Mutating an antibody Fv against a Bacillaceae endonuclease/exonuclease/phosphatase family protein

Target (residues unprefixed): MNNFAKKNVNNKAVILGDYNTGLSEDAQGVPFYGMEFMRNLLDLGWIDTWRYTHGNFSGYSWYSTKGNGFRIDHVFASPILYEVILESYFSHQERMSKISDHSVLIVELAI

Starting Fv (heavy chain H:, light chain L:, each numbered sequentially): VH: EVQLQQSGTVLARPGASVKMSCEASGYTLGDDILHWVKQRPGQGLEWIGAIYLENDDISYIQKFKGKAKLTAVTSTTSVYMELSSLTNEDSAVYYCTLRAPPGSRFYWGQGTLVTVSA VL: EIVLTQSPVTLSVTPGDSVSLSCRASRDILRNLHWFQQTSHESPRLLIKYASHSASGIPSRFSGSGSGTDFTLSINSVETEDFGMYFCQQRYSTPFTFGGGTKLEIK

Here is the predicted structure of the unmutated complex.
């Protein structure tokens, strides 16, 4: 993951998935283990697409049994792509209907 | 066709409160942020605050903390703003606005006129 | 909070002129800057999103540029329907502030 991020930061690239981590603002309750991975991506210049389109609001893709929310599903775009990011948003219906325990992250690019 | 329908004109006295509504039709609100904007006659646009509809997370600009109160009905398409302790400075048109996927389409309500006079 | 400064405050032009409107942010907002037009007593409408992307149905004479702290809205060959108010808004960080506006008026 880090090698891909370093090699592709100057190319048109995205990195997506369930990272099981985030930054402190992405968690209710206890801090994530592994926040350094996310910080390293951001330090390289990768753009957290959901954060970019939602400012500093708190939004979550997964909830613990205690009801604490966590944003652990992310799409990062390389810096060259940020001028074309139009939307990054969760569809929560899949989680709320119990088809998945995670919300679905959708990203729209103007290519 | 997304439409934001706002409640009607309000005439109020100083010191009163007013509660206005914004109702979305043609769209199911989800991972959306609904904003409220003030415009006094002949003046610019002033952001009041917004509510993230998924979890009711709210942000206000400092000037409107304690002045404006945003609420939403979680199972519906309605958002409310209440303004308290009204003064002449609160006489304005108040808009709700929403950015909707796909394609980052921005929608504005028609505005609610509030007039505060003794 | 992020302050957006629009200039000029008023711009008087003749139809057919080309103009540039400025919006300057008090700190880096990347490209999260949006332009709105208000030409009557009606609600504002989106012209340009994310600094440079035209909204659907917006005439090609409107274009946007810039990133970071300095942003420009350009109108190539102003038409009579273009007179009115123009506002920039940042959505990088709450509060999502507006600029003070530029009035485009007929000379």
């Amino acid at each position: 993951m880090n090698n891909f991020a370093k090699k592709n930061v100057n190319n048109k690239a995205v990195i997506l998935g369930d990272y099981n981590t985030g930054l402190s603002e992405d968690a209710q309750g206890v801090p994530f283990y592994g926040m350094e991975f996310m910080r390293n991506l951001l330090d390289l210049g990768w753009i957290d697409t959901w954060r970019y389109t939602h400012g500093n609001f708190s939004g979550y893709s997964w909830y613990s049994t205690k009801g604490n929310g966590f944003r652990i599903d992310h799409v990062f775009a390389s810096p060259i792509l940020y001028e074309v990011i139009l939307e990054s948003y969760f569809s929560h219906q899949e989680r709320m209907s119990k088809i998945s325990d995670h919300s679905v992250l959708i990203v729209e690019l103007a290519i | 066709e997304v439409q934001l329908q706002q409640s009607g004109t309000v005439l109020a006295r100083p010191g009163a409160s007013v509660k206005m509504s914004c109702e979305a039709s043609g769209y199911t609100l989800g991972d959306d942020i609904l904003h409220w904007v003030k415009q006094r006659p002949g003046q610019g646009l002033e952001w009041i605050g917004a509510i993230y509809l998924e979890n009711d997370d709210i942000s206000y600009i400092q000037k409107f903390k304690g002045k404006a109160k945003l609420t939403a009905v979680t199972s519906t398409t309605s958002v409310y703003m209440e303004l308290s302790s009204l003064t002449n400075e609160d006489s304005a048109v108040y808009y709700c606005t929403l950015r909707a996927p796909p394609g980052s389409r921005f929608y504005w309500g028609q505005g609610t006129l509030v007039t505060v006079s003794a | 909070e992020i302050v957006l400064t629009q200039s000029p405050v008023t711009l008087s032009v003749t139809p057919g002129d080309s103009v540039s409107l400025s919006c300057r942010a008090s700190r880096d907002i990347l490209r999260n800057l949006h332009w709105f037009q208000q030409t009557s007593h009606e609600s504002p409408r989106l012209l340009i999103k994310y600094a440079s992307h035209s909204a659907s149905g917006i005439p090609s004479r409107f274009s946007g540029s810039g990133s970071g702290t300095d942003f420009t809205l350009s109108i190539n060959s102003v038409e009579t329907e273009d007179f009115g108010m123009y506002f920039c808004q940042q959505r990088y960080s709450t509060p999502f502030t507006f600029g003070g506006g530029t009035k485009l008026e007929i000379k």

All structures and binding effects here are computed predictions, not experimental findings.

1. Q: H:P101, in CDR-H3, rests against E87 and Y89. Is a colleague right that H:P101→Y binds more poorly than the starting reference? A: No, it is predicted to bind more strongly and becomes the reference. Tyrosine keeps both contacts and reaches H54, while H:D31 gains hydrogen bonds to H54 and H92 and H:R99 loses its salt bridge to E87. The benefit may come from added contact or from releasing proline's restraint on the loop.

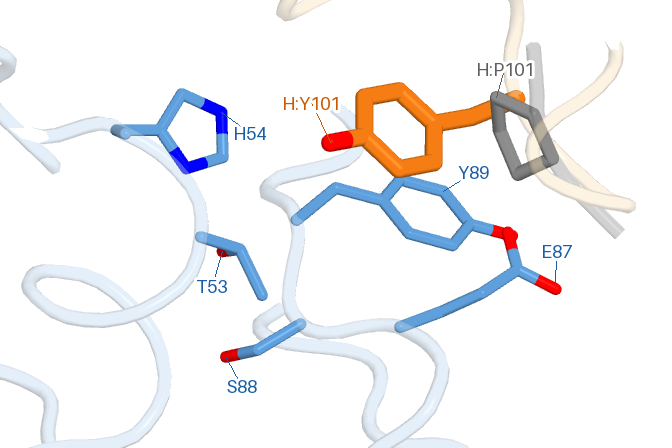
H:P101→Y near H54, E87 and Y89, with the old side chain gray, the new one orange and target residues blue. Each close-up shows one of several predicted models, with close polar atoms joined by dashes; the text follows the consensus of the predictions, so the two can differ.

2. Q: L:Y50, in CDR-L2, lies against Y52 and L86. Would L:Y50→F hurt binding? A: No real effect is predicted, and the reference stays. Phenylalanine keeps both contacts, suggesting that the hydroxyl adds little here.

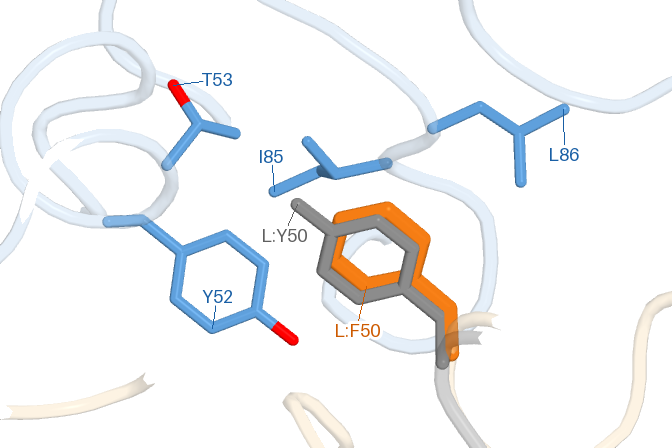
L:Y50→F near Y52 and L86.

3. Q: H:Y101 contacts H54, E87 and Y89, and L:R91 grazes Y52. In which direction does H:Y101→V/L:R91→Q move binding? A: In neither, by prediction, so the reference stays. Valine retains only Y89, and glutamine still grazes Y52. A regained hydrogen bond from the H:S104 backbone to E87 may offset the lost packing.

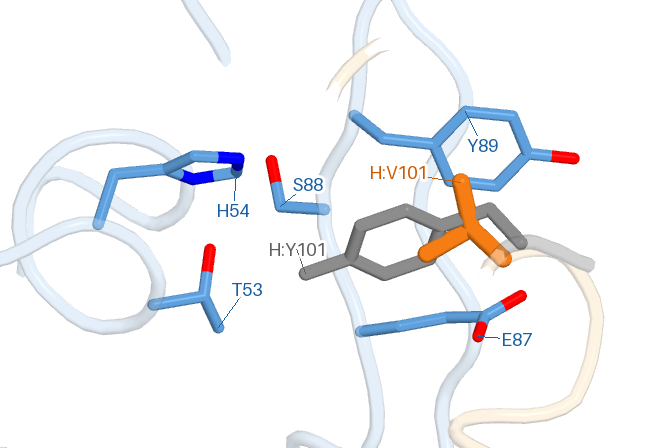
H:Y101→V near H54, E87 and Y89.

4. Q: H:I58 brushes F57, and L:L30 sits against Y52 and Y82. What would you anticipate from H:I58→L/L:L30→M? A: Essentially no predicted change, and neither mutation is kept. Leucine remains peripheral, while methionine holds both tyrosines and adds I47. Either hydrophobic side chain seems adequate at L:30.

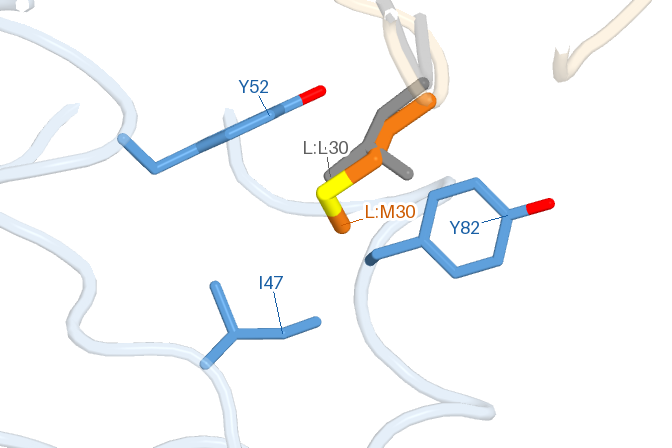
L:L30→M near I47, Y52 and Y82.

5. Q: H:S104 hydrogen-bonds to the L86 backbone and leans on E87. Does H:S104→G bind more tightly or more loosely than the reference? A: Neither; modelled binding is similar, and serine stays. Glycine gives up those contacts but bonds to E87 through its backbone, perhaps an even trade.

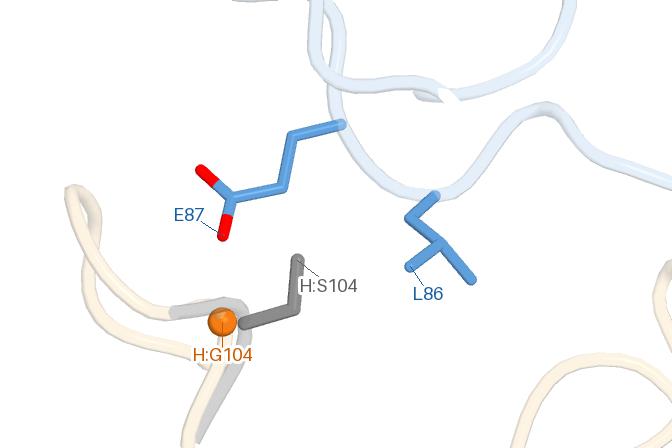
H:S104→G near L86 and E87.

6. Q: H:L29 has no lasting target contact. L:N32, in CDR-L1, packs against Y52 and hydrogen-bonds to it, both through its own backbone and to that of Y52. Which binds more strongly, H:L29→I/L:N32→Y or the reference? A: The reference is predicted stronger and stays. Isoleucine makes no steady contact either. Tyrosine still packs and bonds to the Y52 backbone, but the other bond goes, as do the Y52 contacts of L:L30 and L:R31. The bulky ring may displace the loop, although the two mutations are not separated.

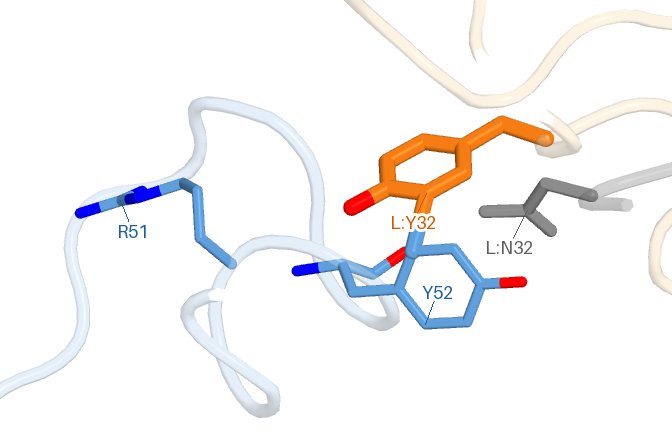
L:N32→Y near R51 and Y52.

7. Q: H:D57, in CDR-H2, contacts F57 and hydrogen-bonds to the S58 backbone. The H:G103 backbone bonds to E87, and L:F96 covers G55 and F57. Is a colleague right that H:D57→S/H:G103→R/L:F96→P binds more poorly? A: Yes, predicted binding is far poorer, and the reference stays. Arginine keeps the E87 bond, but serine and proline make no lasting contact, and H:Y52 slips off W50 and F57. Stripping several partners from F57 at once is a plausible cause.

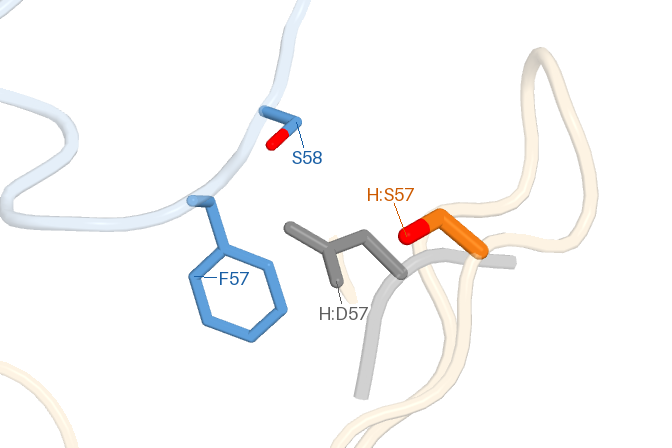
H:D57→S near F57 and S58.

8. Q: H:Y52 lies across W50, F57, S58 and G59, H:D57 holds F57 and S58, and L:L30 contacts Y52 and Y82. Would H:Y52→F/H:D57→P/L:L30→T hurt binding? A: Yes, a large loss is predicted, so none is kept. Both new heavy-chain residues disengage, H:N55 loses its S58 hydrogen bond, and threonine retains only Y82. Although H:H35 and H:Y60 pick up F57, the grip of CDR-H2 appears disrupted, with no single mutation clearly responsible.

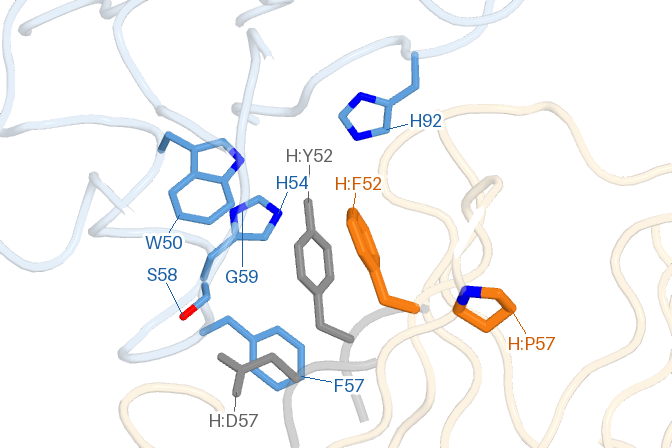
H:Y52→F/H:D57→P near W50, F57, S58 and G59.

9. Q: H:Y101 contacts H54, E87 and Y89, while L:T94 hydrogen-bonds to N56 and touches F57. Which way does H:Y101→T/L:T94→N shift binding? A: No shift is predicted, and the reference stays. Threonine loses H54, but the H:S104 backbone again bonds to E87. Asparagine preserves hydrogen bonding to N56 and contact with F57, so either small polar residue seems to suit L:94.

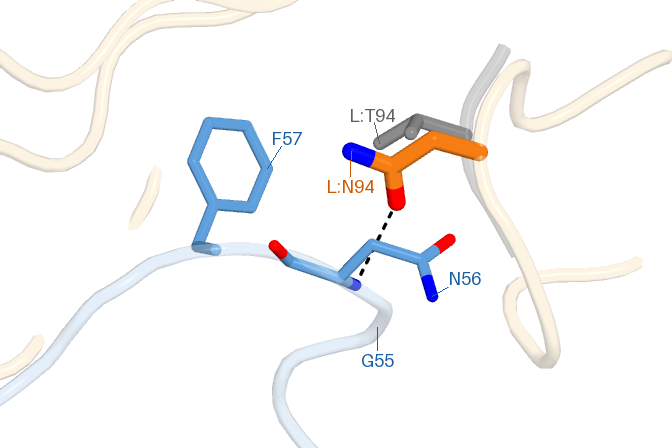
L:T94→N near N56 and F57.

10. Q: In CDR-H3, H:A100 has no steady target contact and H:P102 skims E87 and Y89. What would you anticipate from H:A100→V/H:P102→S? A: A predicted improvement, making this mutant the reference. Valine stays off the target, while serine settles against Y89. H:R99 recovers its E87 salt bridge, and H:Y101 trades E87 packing for a hydrogen bond to the T53 backbone. Together the mutations probably reseat the loop.

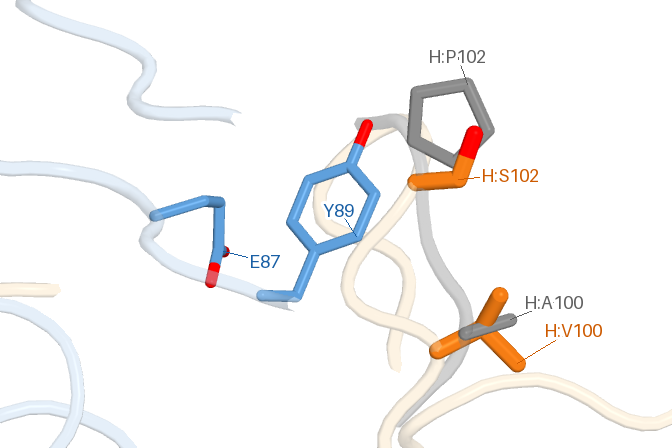
H:A100→V/H:P102→S near E87 and Y89.

11. Q: H:D31, in CDR-H1, hydrogen-bonds to W50, H54, H92 and the F90 backbone, and packs against Y89. H:D57 bonds to S58 and contacts F57. Does H:D31→A/H:D57→T bind more tightly or more loosely? A: More loosely, in the model, so the reference stays. Alanine only grazes F90 and H92, and threonine only grazes F57 and S58. Removing both carboxylates dismantles two sets of hydrogen bonds, and either loss could contribute.

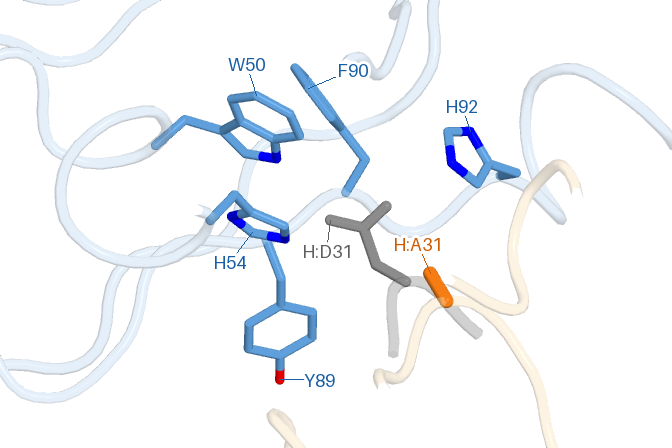
H:D31→A near W50, H54, F90 and H92.

12. Q: In CDR-L3, L:Y92 rests on Y52, and L:F96 on G55 and F57. Which binds more strongly, L:Y92→L/L:F96→E or the reference? A: The predictions look equivalent, and the reference stays. Leucine keeps Y52, whereas glutamate scarcely reaches F57. The ring at L:96 may be dispensable while CDR-H2 still holds F57.

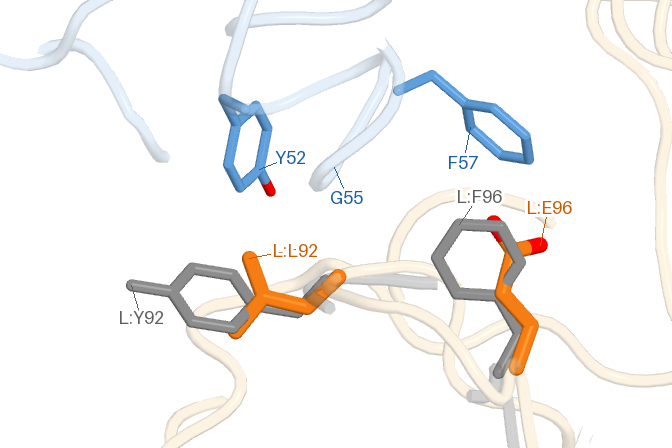
L:Y92→L/L:F96→E near Y52, G55 and F57.

13. Q: H:D31 hydrogen-bonds to W50, H54, F90 and H92. Is a colleague right that H:D31→E binds more poorly? A: Yes, weaker binding is predicted, and aspartate stays. Glutamate keeps side-chain bonds to W50, H54 and F90, but H92 and the backbone bond to H54 are lost. H:I33 also leaves H54, and H:A50 leaves F57. Since the charge is unchanged, the extra methylene probably spoils the fit.

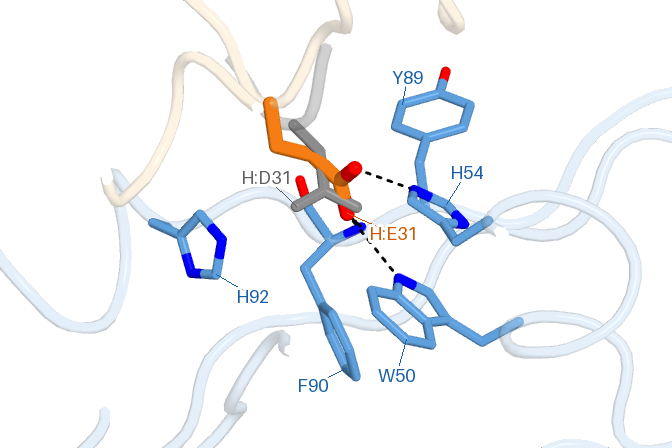
H:D31→E near W50, H54, F90 and H92.

14. Q: H:G103 now has no steady contact. L:R31 lies against Y82 and E83 and hydrogen-bonds to Y52 and the E83 backbone, and L:Y92 rests on Y52. Would H:G103→E/L:R31→Y/L:Y92→F hurt binding? A: No, it is predicted to help, and all three mutations enter the reference. Glutamate makes no lasting contact, tyrosine keeps arginine's contacts except the E83 hydrogen bond, and phenylalanine keeps Y52. Elsewhere, L:K49 gains a salt bridge to E87, H:R99 bonds to the L86 backbone and H:S104 bonds to E108. These indirect gains may outweigh a few lost contacts, but no one mutation can be credited.

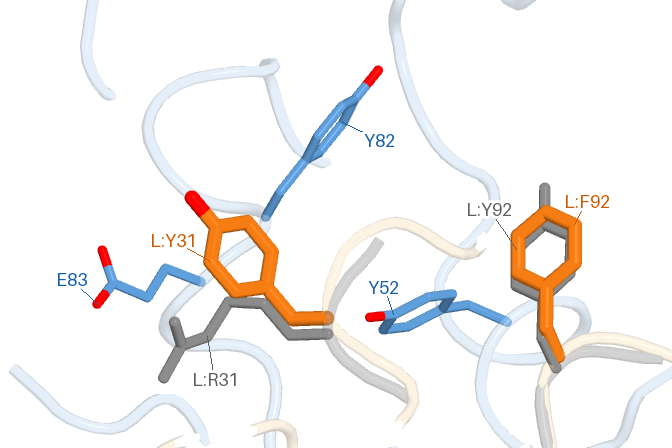
L:R31→Y/L:Y92→F near Y52, Y82 and E83.

15. Q: H:Y101 contacts T53, H54 and Y89 and hydrogen-bonds to the T53 backbone. In which direction does H:Y101→I move binding? A: Downward, by prediction, so tyrosine stays. Isoleucine packs against H54, E87 and Y89 but loses T53, and H:Y52 leaves H54. The T53 bond may explain the difference from mutants 3 and 9, whose reference did not yet have it.

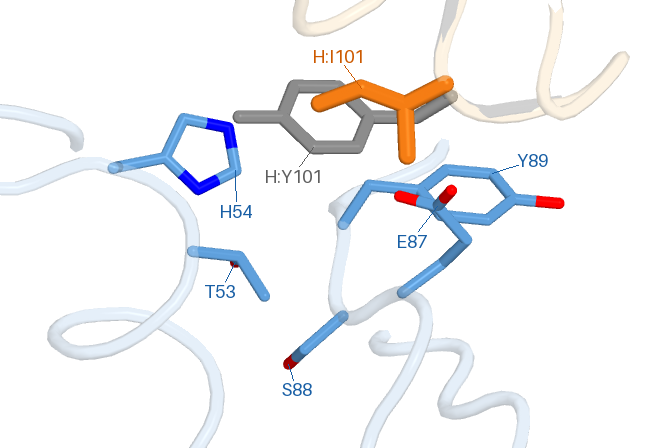
H:Y101→I near T53, H54, E87 and Y89.

The best design is mutant 14, carrying H:A100→V/H:P101→Y/H:P102→S/H:G103→E/L:R31→Y/L:Y92→F, and it is predicted to bind far better than the start.

Final Fv: VH: EVQLQQSGTVLARPGASVKMSCEASGYTLGDDILHWVKQRPGQGLEWIGAIYLENDDISYIQKFKGKAKLTAVTSTTSVYMELSSLTNEDSAVYYCTLRVYSESRFYWGQGTLVTVSA VL: EIVLTQSPVTLSVTPGDSVSLSCRASRDILYNLHWFQQTSHESPRLLIKYASHSASGIPSRFSGSGSGTDFTLSINSVETEDFGMYFCQQRFSTPFTFGGGTKLEIK

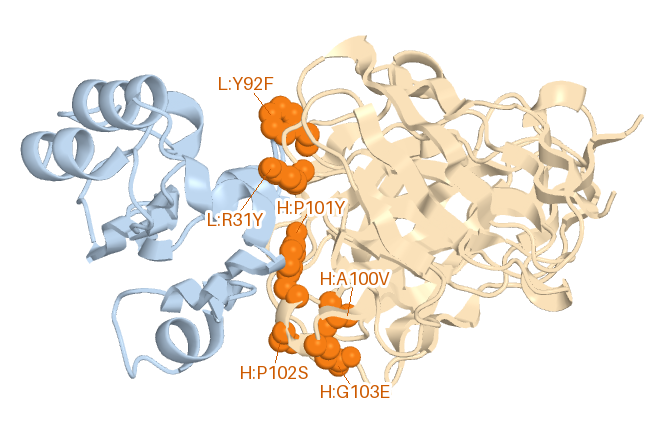
The final complex, with the target pale blue, the binder pale orange and side chains that differ from the start as orange spheres.

On this target, the predictions favor a short carboxylate at H:31 to bond with W50, H54, F90 and H92, and H:Y52 and H:D57 to hold F57 and S58. In CDR-H3 they favor H:Y101 against T53, H54 and Y89, flanked by the valine and serine introduced together. The acidic E87 pairs with the basic H:R99 and L:K49. Around Y52 and Y82, the favored arrangement is a compact, polar L:N32 amid hydrophobic or aromatic side chains at L:30, L:31, L:50 and L:92. H:104 and L:94 appear more tolerant, as does L:96 while CDR-H2 holds F57.

The predictions disfavor lengthening H:D31, or replacing H:Y101 with isoleucine once the T53 bond has formed. On the evidence of combined mutations only, they also warn against alanine at H:31, a bulky ring at L:32, and changes that loosen CDR-H2 from F57 and S58.